The starting design was a nanobody that sat with its CDR loops and part of its framework against a loop-rich patch of the target, a bacteriophage T5 Orf172 DNA-binding domain-containing protein from a Poribacteria bacterium. All structures and binding outcomes here are computer predictions, with nothing measured.

Target: MGSVYILTNKGMPNLVKIGYTERTAEERAEELYRDRNGRAITGVPTRFDVAHEEFCDNPKELETLIHQELNELRFNKDREFFIFPEPSEAIQKLKEVHKRQPSHANCVSSDSPWRKWTSQFLTRFSKLSNRRSPAPKEGEHL

Starting nanobody: QVQLQESGGGLVQPGGSLRLSCAASGTSIKNRPFGWYRQAPGKERELVASILGEDSYMYAESVEGRFTISRDNVKNTLYLQMNSLKPEDTAMYYCRDFEYGSWGQGTQVTVSS

Co-folded model of the target and the binder:
Amino acid sequence: MGSVYILTNKGMPNLVKIGYTERTAEERAEELYRDRNGRAITGVPTRFDVAHEEFCDNPKELETLIHQELNELRFNKDREFFIFPEPSEAIQKLKEVHKRQPSHANCVSSDSPWRKWTSQFLTRFSKLSNRRSPAPKEGEHL
Amino acid sequence: QVQLQESGGGLVQPGGSLRLSCAASGTSIKNRPFGWYRQAPGKERELVASILGEDSYMYAESVEGRFTISRDNVKNTLYLQMNSLKPEDTAMYYCRDFEYGSWGQGTQVTVSS
């Protein structure tokens, strides 16, 4: 369990950072600004703001998929920054990629009526279920 | 409505230079993010250079030190100066407006002896 997060930084306009965590996005954003000794990390101009957190069963897998989907927008192939002047567009794309996963038990606030997965608070006591029913059959819609 | 028109492609020998232009209409390019992509036959389109503000540039490793992205706000035109061209640089080159997602039609660059 964890999330894929989307971060913004006022010193890096037009860029979003897309990564994953098994903790909270806020904790990860703080670690990107200060090390464990509280010292500011060189090269990071301001604190990161959390624009979005997409909860899921396998955050590393979801991160891999969104990074592949957005590869044309990757600012530097060795870094996890993507060119999005409007962060809401990155959020929409992440939600679309997340819905396409056949293994997705809905860990976000939306839950399918055929799943007992409790999406609004999945990070609190979530329990992974087999992906048998999270979406209608793939051939119907997205 | 944003329209982008690339020009300046052509046939050039290895080691040669070309300057590509991307004339924008329907929007100002000033302080807005733009990039140059290329697509070789049978390959995925790749970002080769971007300008995210007046002084924020990024280049793909394969072109770093050889290509320079720039803009002329008066002419409302984005440029890609390509030096020390290699056969691997042969591709259709496109400019992109990252804010509106607009693409140009492309200009062909062919590096061949």

Residues are numbered sequentially along each chain, without an antibody numbering scheme. From the nanobody's framework, Arg45 formed a salt bridge with target Glu72, and Tyr37 hydrogen-bonded to that residue's backbone. Pro33 in CDR1, Leu52 and Met58 in CDR2, and Phe98 in CDR3 rested on a largely hydrophobic surface that included target Leu15, Leu73, Phe75, Ile83 and Pro85. Every mutation below was made in the nanobody.

## Round 1: P33L/S56Y

P33L/S56Y gave a predicted loss against the starting design. Pro33 had rested on target Asn14 and Pro85, while Ser56 in CDR2 had no lasting contact. The variant could not be placed reliably, so its new contacts were unknown. Replacing a rigid proline may have loosened CDR1, though either mutation could have been responsible.

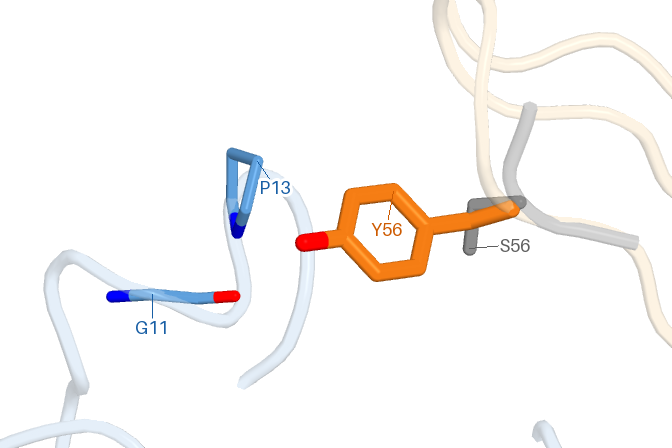
S56Y laid onto the earlier pose near target Gly11 and Pro13, with the old side chain gray, the new one orange and target residues blue. Throughout, dashed lines are the polar contacts of just the one model drawn; the text follows the consensus of the predictions, so the two can differ.

## Round 2: S50F/M58L

With S50F/M58L, both in CDR2, predicted binding was weaker. Ser50 had only grazed target Phe75, and Met58 had lain against Phe75 and Asn76. No dependable pose emerged. A phenyl ring needs far more room than serine and may have crowded this spot.

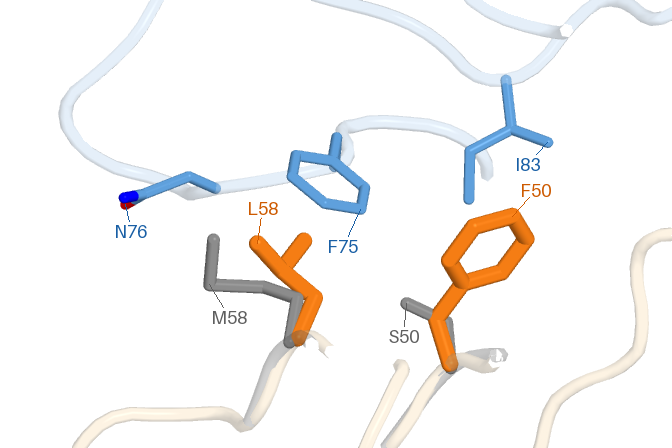
M58L and S50F laid onto the earlier pose beside target Phe75, Asn76 and Ile83.

## Round 3: P33Q/R96T

P33Q/R96T also brought a predicted loss. Glutamine put a flexible, polar chain where proline had met target Asn14 and Pro85. In CDR3, threonine removed a positive charge lying just within reach of target Glu72 and Leu73. Both were plausible costs, but the binding mode was too uncertain to say more.

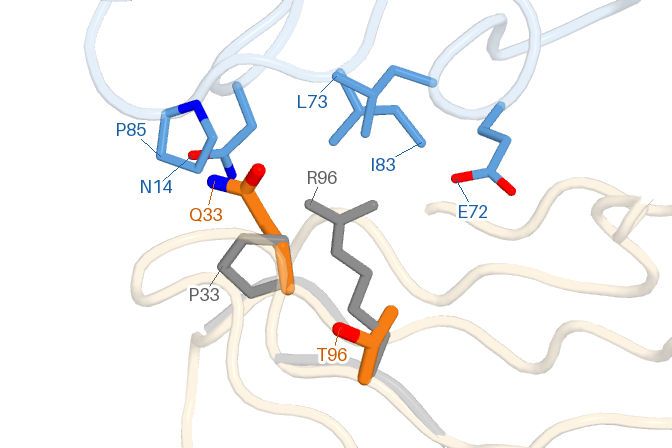
P33Q and R96T laid onto the earlier pose with target Asn14, Glu72, Leu73, Ile83 and Pro85.

## Round 4: M58G/F98K

Predicted binding weakened with M58G/F98K, and the model found no convincing placement. Glycine left no side chain to cover target Phe75, and lysine brought a charge where Phe98 had nestled against target Leu73, Ile83 and Pro85. The pair probably gave up too much hydrophobic contact.

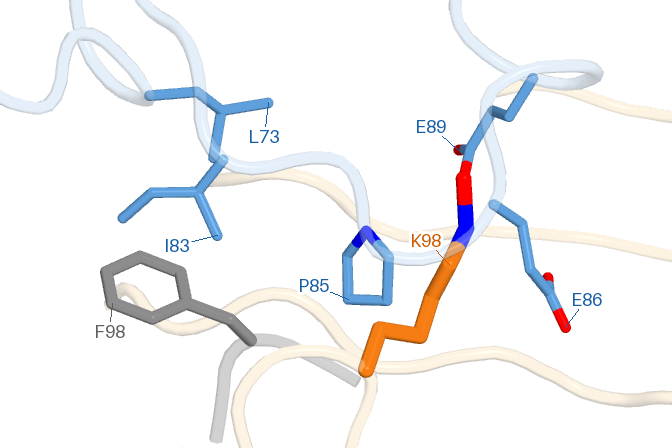
F98K with target Leu73, Ile83, Pro85, Glu86 and Glu89.

## Round 5: P33L/M58I

The outcome for P33L/M58I was another predicted loss. Both positions stayed hydrophobic but changed shape: leucine lacks proline's ring, and isoleucine branches close to the backbone. With the pose unresolved, it was unclear whether they still reached target Pro85 and Phe75, respectively.

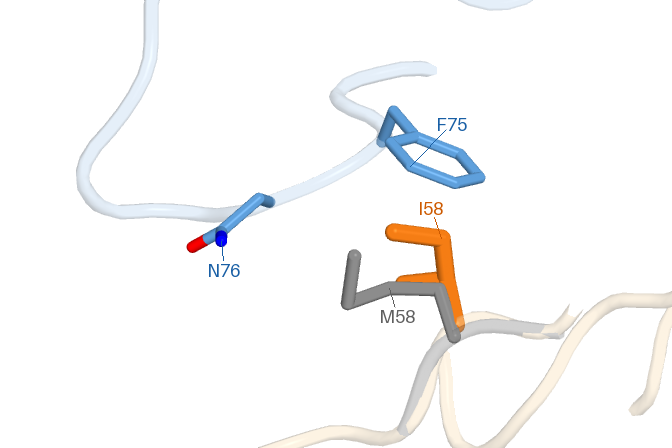
M58I laid onto the earlier pose next to target Phe75 and Asn76.

## Round 6: P33L/G101K

P33L/G101K left predicted binding weaker. Gly101 in CDR3 had made no stable contact, and the variant gave no trustworthy pose in which to judge the lysine. Every replacement of Pro33 so far had accompanied a loss, suggesting that its fit against target Asn14 and Pro85 mattered, although it was never changed alone.

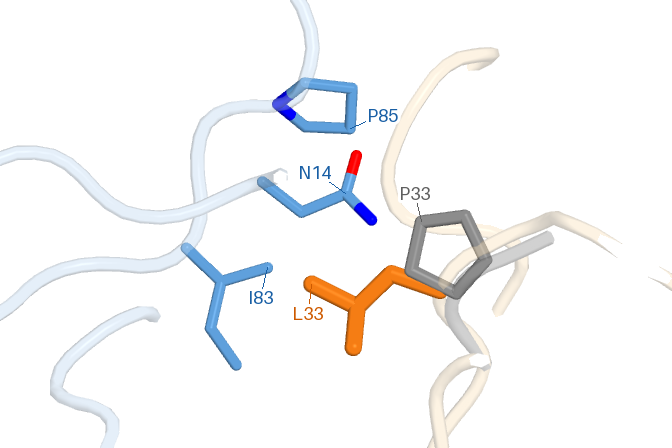
P33L laid onto the earlier pose near target Asn14, Ile83 and Pro85.

## Round 7: G53K/M58L

A predicted loss followed G53K/M58L, again without a settled pose. Leucine kept a hydrophobic side chain at the position facing target Phe75. Gly53 had no persistent contact, but it adjoined Leu52, whose backbone hydrogen-bonded to target Asn14. A side chain there may have disturbed the shape of CDR2.

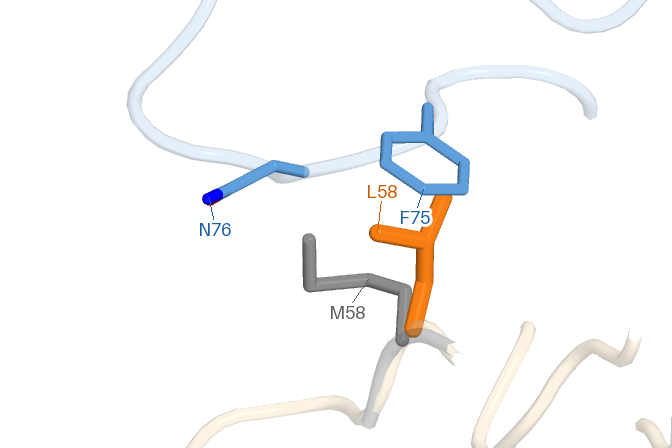
M58L laid onto the earlier pose beside target Phe75 and Asn76.

## Round 8: L52V/F98L

L52V/F98L weakened predicted binding. Leu52 had covered target Leu15, Phe75 and Ile83, and Phe98 had covered Leu73, Ile83 and Pro85. The smaller replacements may have underfilled this shared surface, though no reliable pose was available to confirm it. The starting design remained the running best.

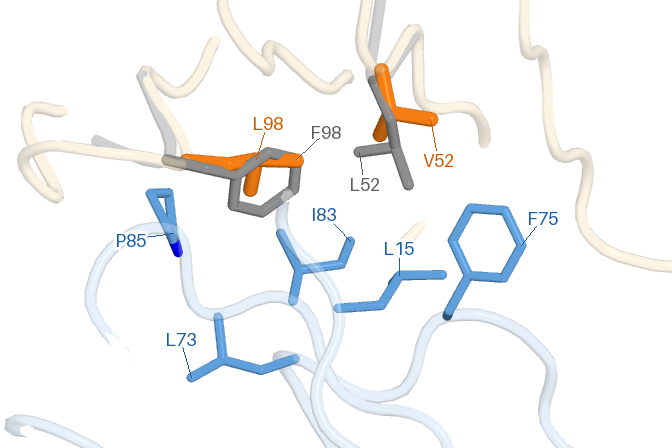
L52V and F98L laid onto the earlier pose with target Leu15, Leu73, Phe75, Ile83 and Pro85.

## Round 9: S56Y/G101K

S56Y/G101K produced a large predicted gain and became the running best. Two positions that had lacked steady partners now had them. Tyr56 lay against target Met12, Pro13 and Leu15, a nonpolar surface well suited to an aromatic ring, and Lys101 formed a salt bridge with Glu89 on a target helix.

The pose also shifted. The nanobody's Met58 reached target Leu15, Leu52 left target Phe75, and framework Glu61 no longer sat near the like charge of target Asp78. The credit could not be divided between the two mutations. Each had earlier appeared in a loss alongside P33L, which cast further suspicion on that change.

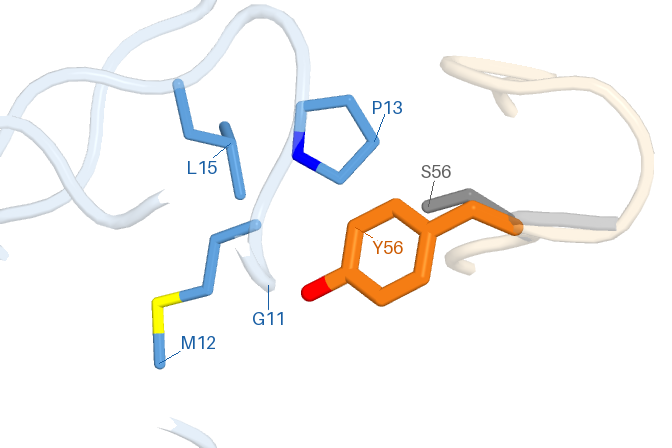
S56Y with target Gly11, Met12, Pro13 and Leu15, the old binder laid onto the new pose.

## Round 10: L52F/E54L

Added to the new running best, L52F/E54L caused a large predicted loss. Leu52 had fitted against target Leu15 and Ile83, while its CDR2 neighbor Glu54 had no regular partner. The variant's placement was uncertain. Phenylalanine may have been too bulky, or losing the glutamate may have altered the loop.

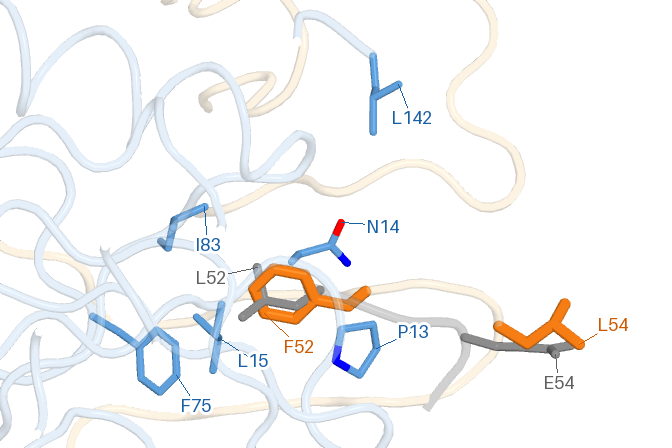
L52F and E54L with target Pro13, Asn14, Leu15, Phe75, Ile83 and Leu142.

## Round 11: L52M/R96Y

Predicted binding was much weaker with L52M/R96Y. Met52 kept the backbone hydrogen bond to target Asn14 and leaned on Asn14 and Ile83, but lost Leu15. Tyr96 found no lasting contact where arginine had brushed target Glu72 and Leu73. A poorer hydrophobic fit and the missing positive charge could both have contributed.

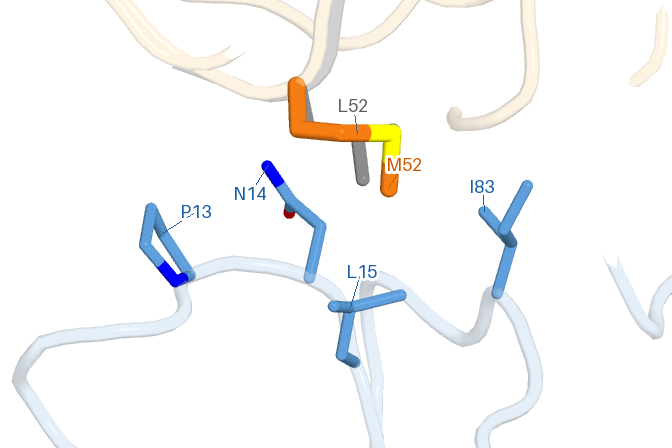
L52M with target Pro13, Asn14, Leu15 and Ile83.

## Round 12: Y57L/M58L

Y57L/M58L, both in CDR2, gave a predicted gain, and the running best now carried S56Y/Y57L/M58L/G101K. Position 57 had no steady contact before or after, and Leu58 covered target Leu15 and Phe75 just as methionine had.

The differences lay nearby. The backbone hydrogen bond to target Asn14 passed from Leu52 to Gly53, and Leu52 now rested against Asn14. Tyr56 lost target Leu15, and Phe98 lost target Pro85. CDR2 may have settled more comfortably, but the contacts did not clearly explain the gain. M58L's presence here suggested that its partners were the likelier problem in rounds 2 and 7.

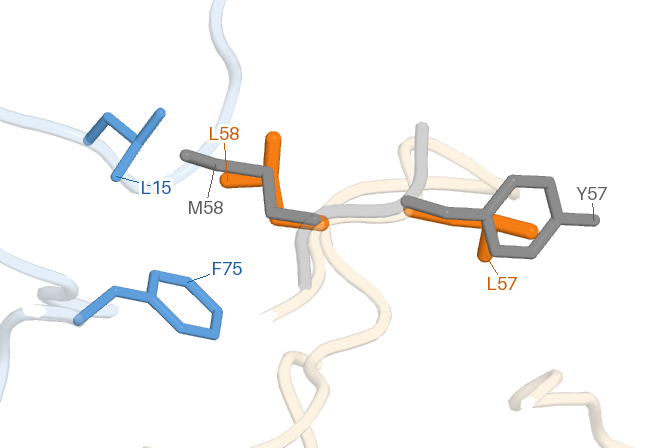
M58L and Y57L with target Leu15 and Phe75.

## Round 13: L52V/Y56E

L52V/Y56E led to a large predicted loss, with no credible pose. Valine shortened the side chain that had met target Asn14, Leu15 and Ile83. Glutamate replaced the ring on target Met12 and Pro13, neither of which offers a positive charge to pair with it.

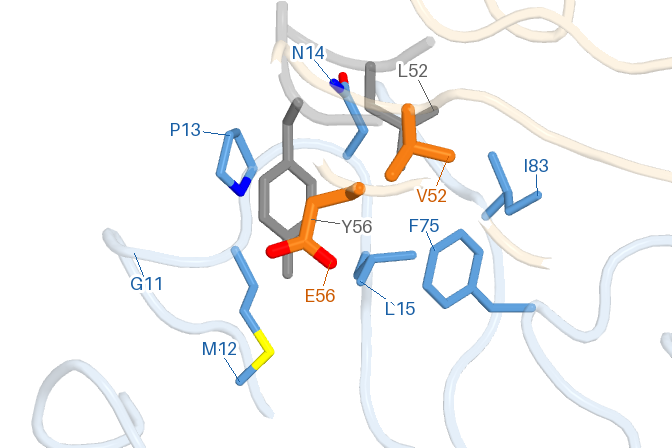
L52V and Y56E with target Gly11, Met12, Pro13, Asn14, Leu15, Phe75 and Ile83.

## Round 14: L52P/E99S

With L52P/E99S, predicted binding fell sharply. Pro52 touched target Leu15 and made a backbone hydrogen bond to Asn14, but no longer reached Ile83, and Gly53 lost its own bond to Asn14. In CDR3, Ser99 only skimmed target Pro85, on which Glu99 had rested. Both shorter side chains covered less of the target, a likely source of the loss.

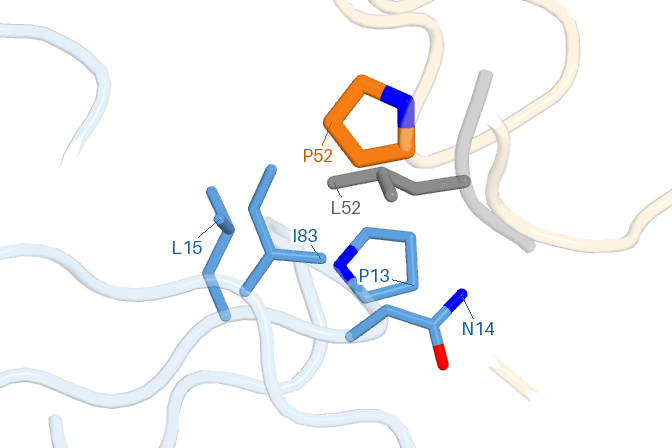
L52P with target Pro13, Asn14, Leu15 and Ile83.

## Round 15: Y56D/L58A

Y56D/L58A made predicted binding far weaker and left the pose in doubt. Aspartate offered a short, charged group to target Met12 and Pro13, and alanine was probably too small to span target Leu15 and Phe75 as leucine had.

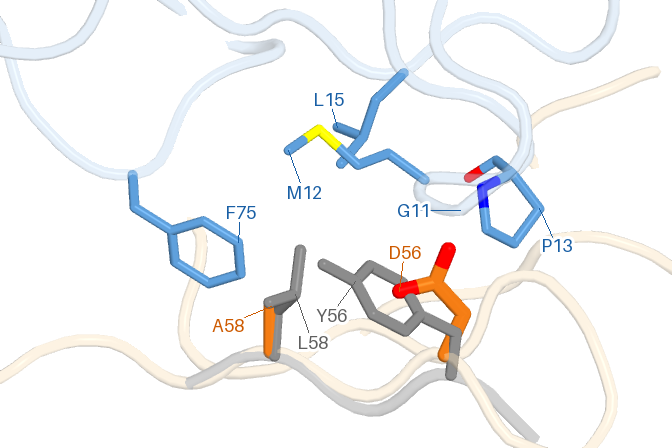
Y56D and L58A laid onto the earlier pose with target Gly11, Met12, Pro13, Leu15 and Phe75.

## Round 16: S50H/G53L

The result of S50H/G53L was a large predicted loss. Ser50 had sat at the fringe of target Phe75 and Ile83, and Gly53 had supplied the backbone bond to Asn14. No firm pose was found. As in rounds 2 and 7, enlarging these small residues may have crowded the interface or strained the loop.

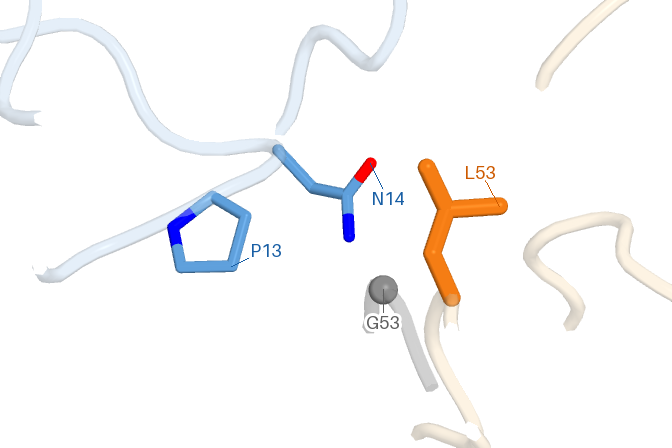
G53L beside target Pro13 and Asn14.

## Round 17: F98M/K101H

F98M/K101H, both in CDR3, brought a steep predicted loss, and the nanobody adopted a different pose. Phe98 had lain on target Leu73 and Ile83, whereas Met98 met Pro85 and Glu86. Lys101 had by now been only marginally in contact with target Glu89, and His101 just grazed target Asn14. Losing the aromatic anchor may have let the nanobody move, though the histidine could share the blame.

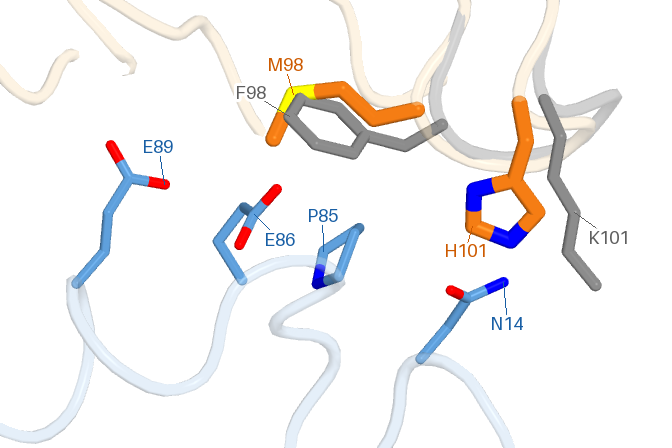
F98M and K101H with target Asn14, Pro85, Glu86 and Glu89, the old binder laid onto the new pose.

## Round 18: Y56I/L58D

Predicted binding was much weaker for Y56I/L58D, whose pose was unreliable. Isoleucine kept position 56 hydrophobic but lacked the flat ring that had covered target Met12 and Pro13. Aspartate put a charge where leucine had met target Leu15 and Phe75, probably a costly place to bury one.

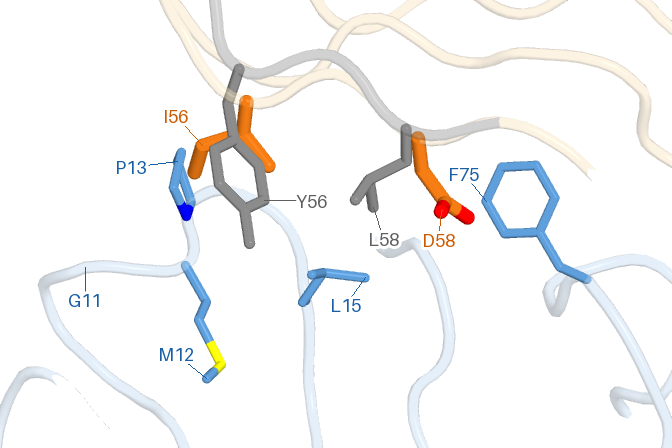
Y56I and L58D laid onto the earlier pose with target Gly11, Met12, Pro13, Leu15 and Phe75.

## The final design

The best design overall came from round 12 and carried S56Y/Y57L/M58L/G101K. Its predicted binding was much stronger than the starting design's, and its interface was modelled with confidence.

Final nanobody: QVQLQESGGGLVQPGGSLRLSCAASGTSIKNRPFGWYRQAPGKERELVASILGEDYLLYAESVEGRFTISRDNVKNTLYLQMNSLKPEDTAMYYCRDFEYKSWGQGTQVTVSS

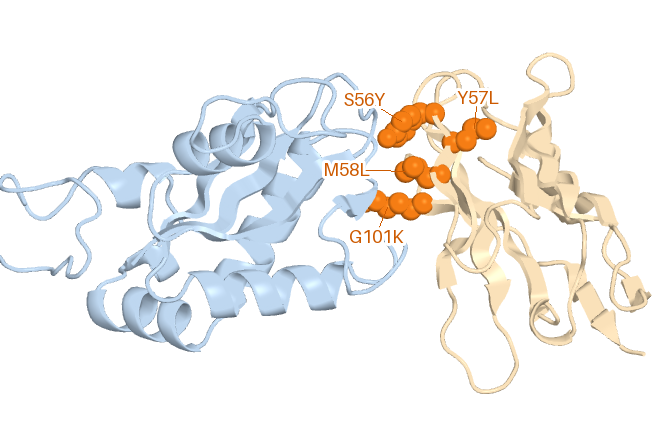
The whole final complex, with the target pale blue, the nanobody pale orange and the side chains that differ from the start as orange spheres.

## What this target wants

The predictions favor broad, close-fitting hydrophobic coverage. On the nanobody, that means Tyr56 over target Met12 and Pro13, Leu52 against Leu15 and Ile83, Leu58 on Leu15 and Phe75, and Phe98 on Leu73 and Ile83. Pro33 and Glu99 cover target Pro85, and framework Leu47 meets target Arg74 and Phe75.

Polar contacts complete the modelled interface. Gly53's backbone bonds to target Asn14, while target Glu72 takes salt bridges from Arg45 and Arg96 and a backbone hydrogen bond from Tyr37. Lys101 is worth keeping, although its salt bridge to target Glu89 did not persist.

The predictions argue against replacing Pro33 or Leu52, enlarging Ser50 or Gly53, removing the charge at 96, and putting charged or much smaller side chains at 56, 58 or 98. Because the mutations always came in pairs, these preferences remain inferences.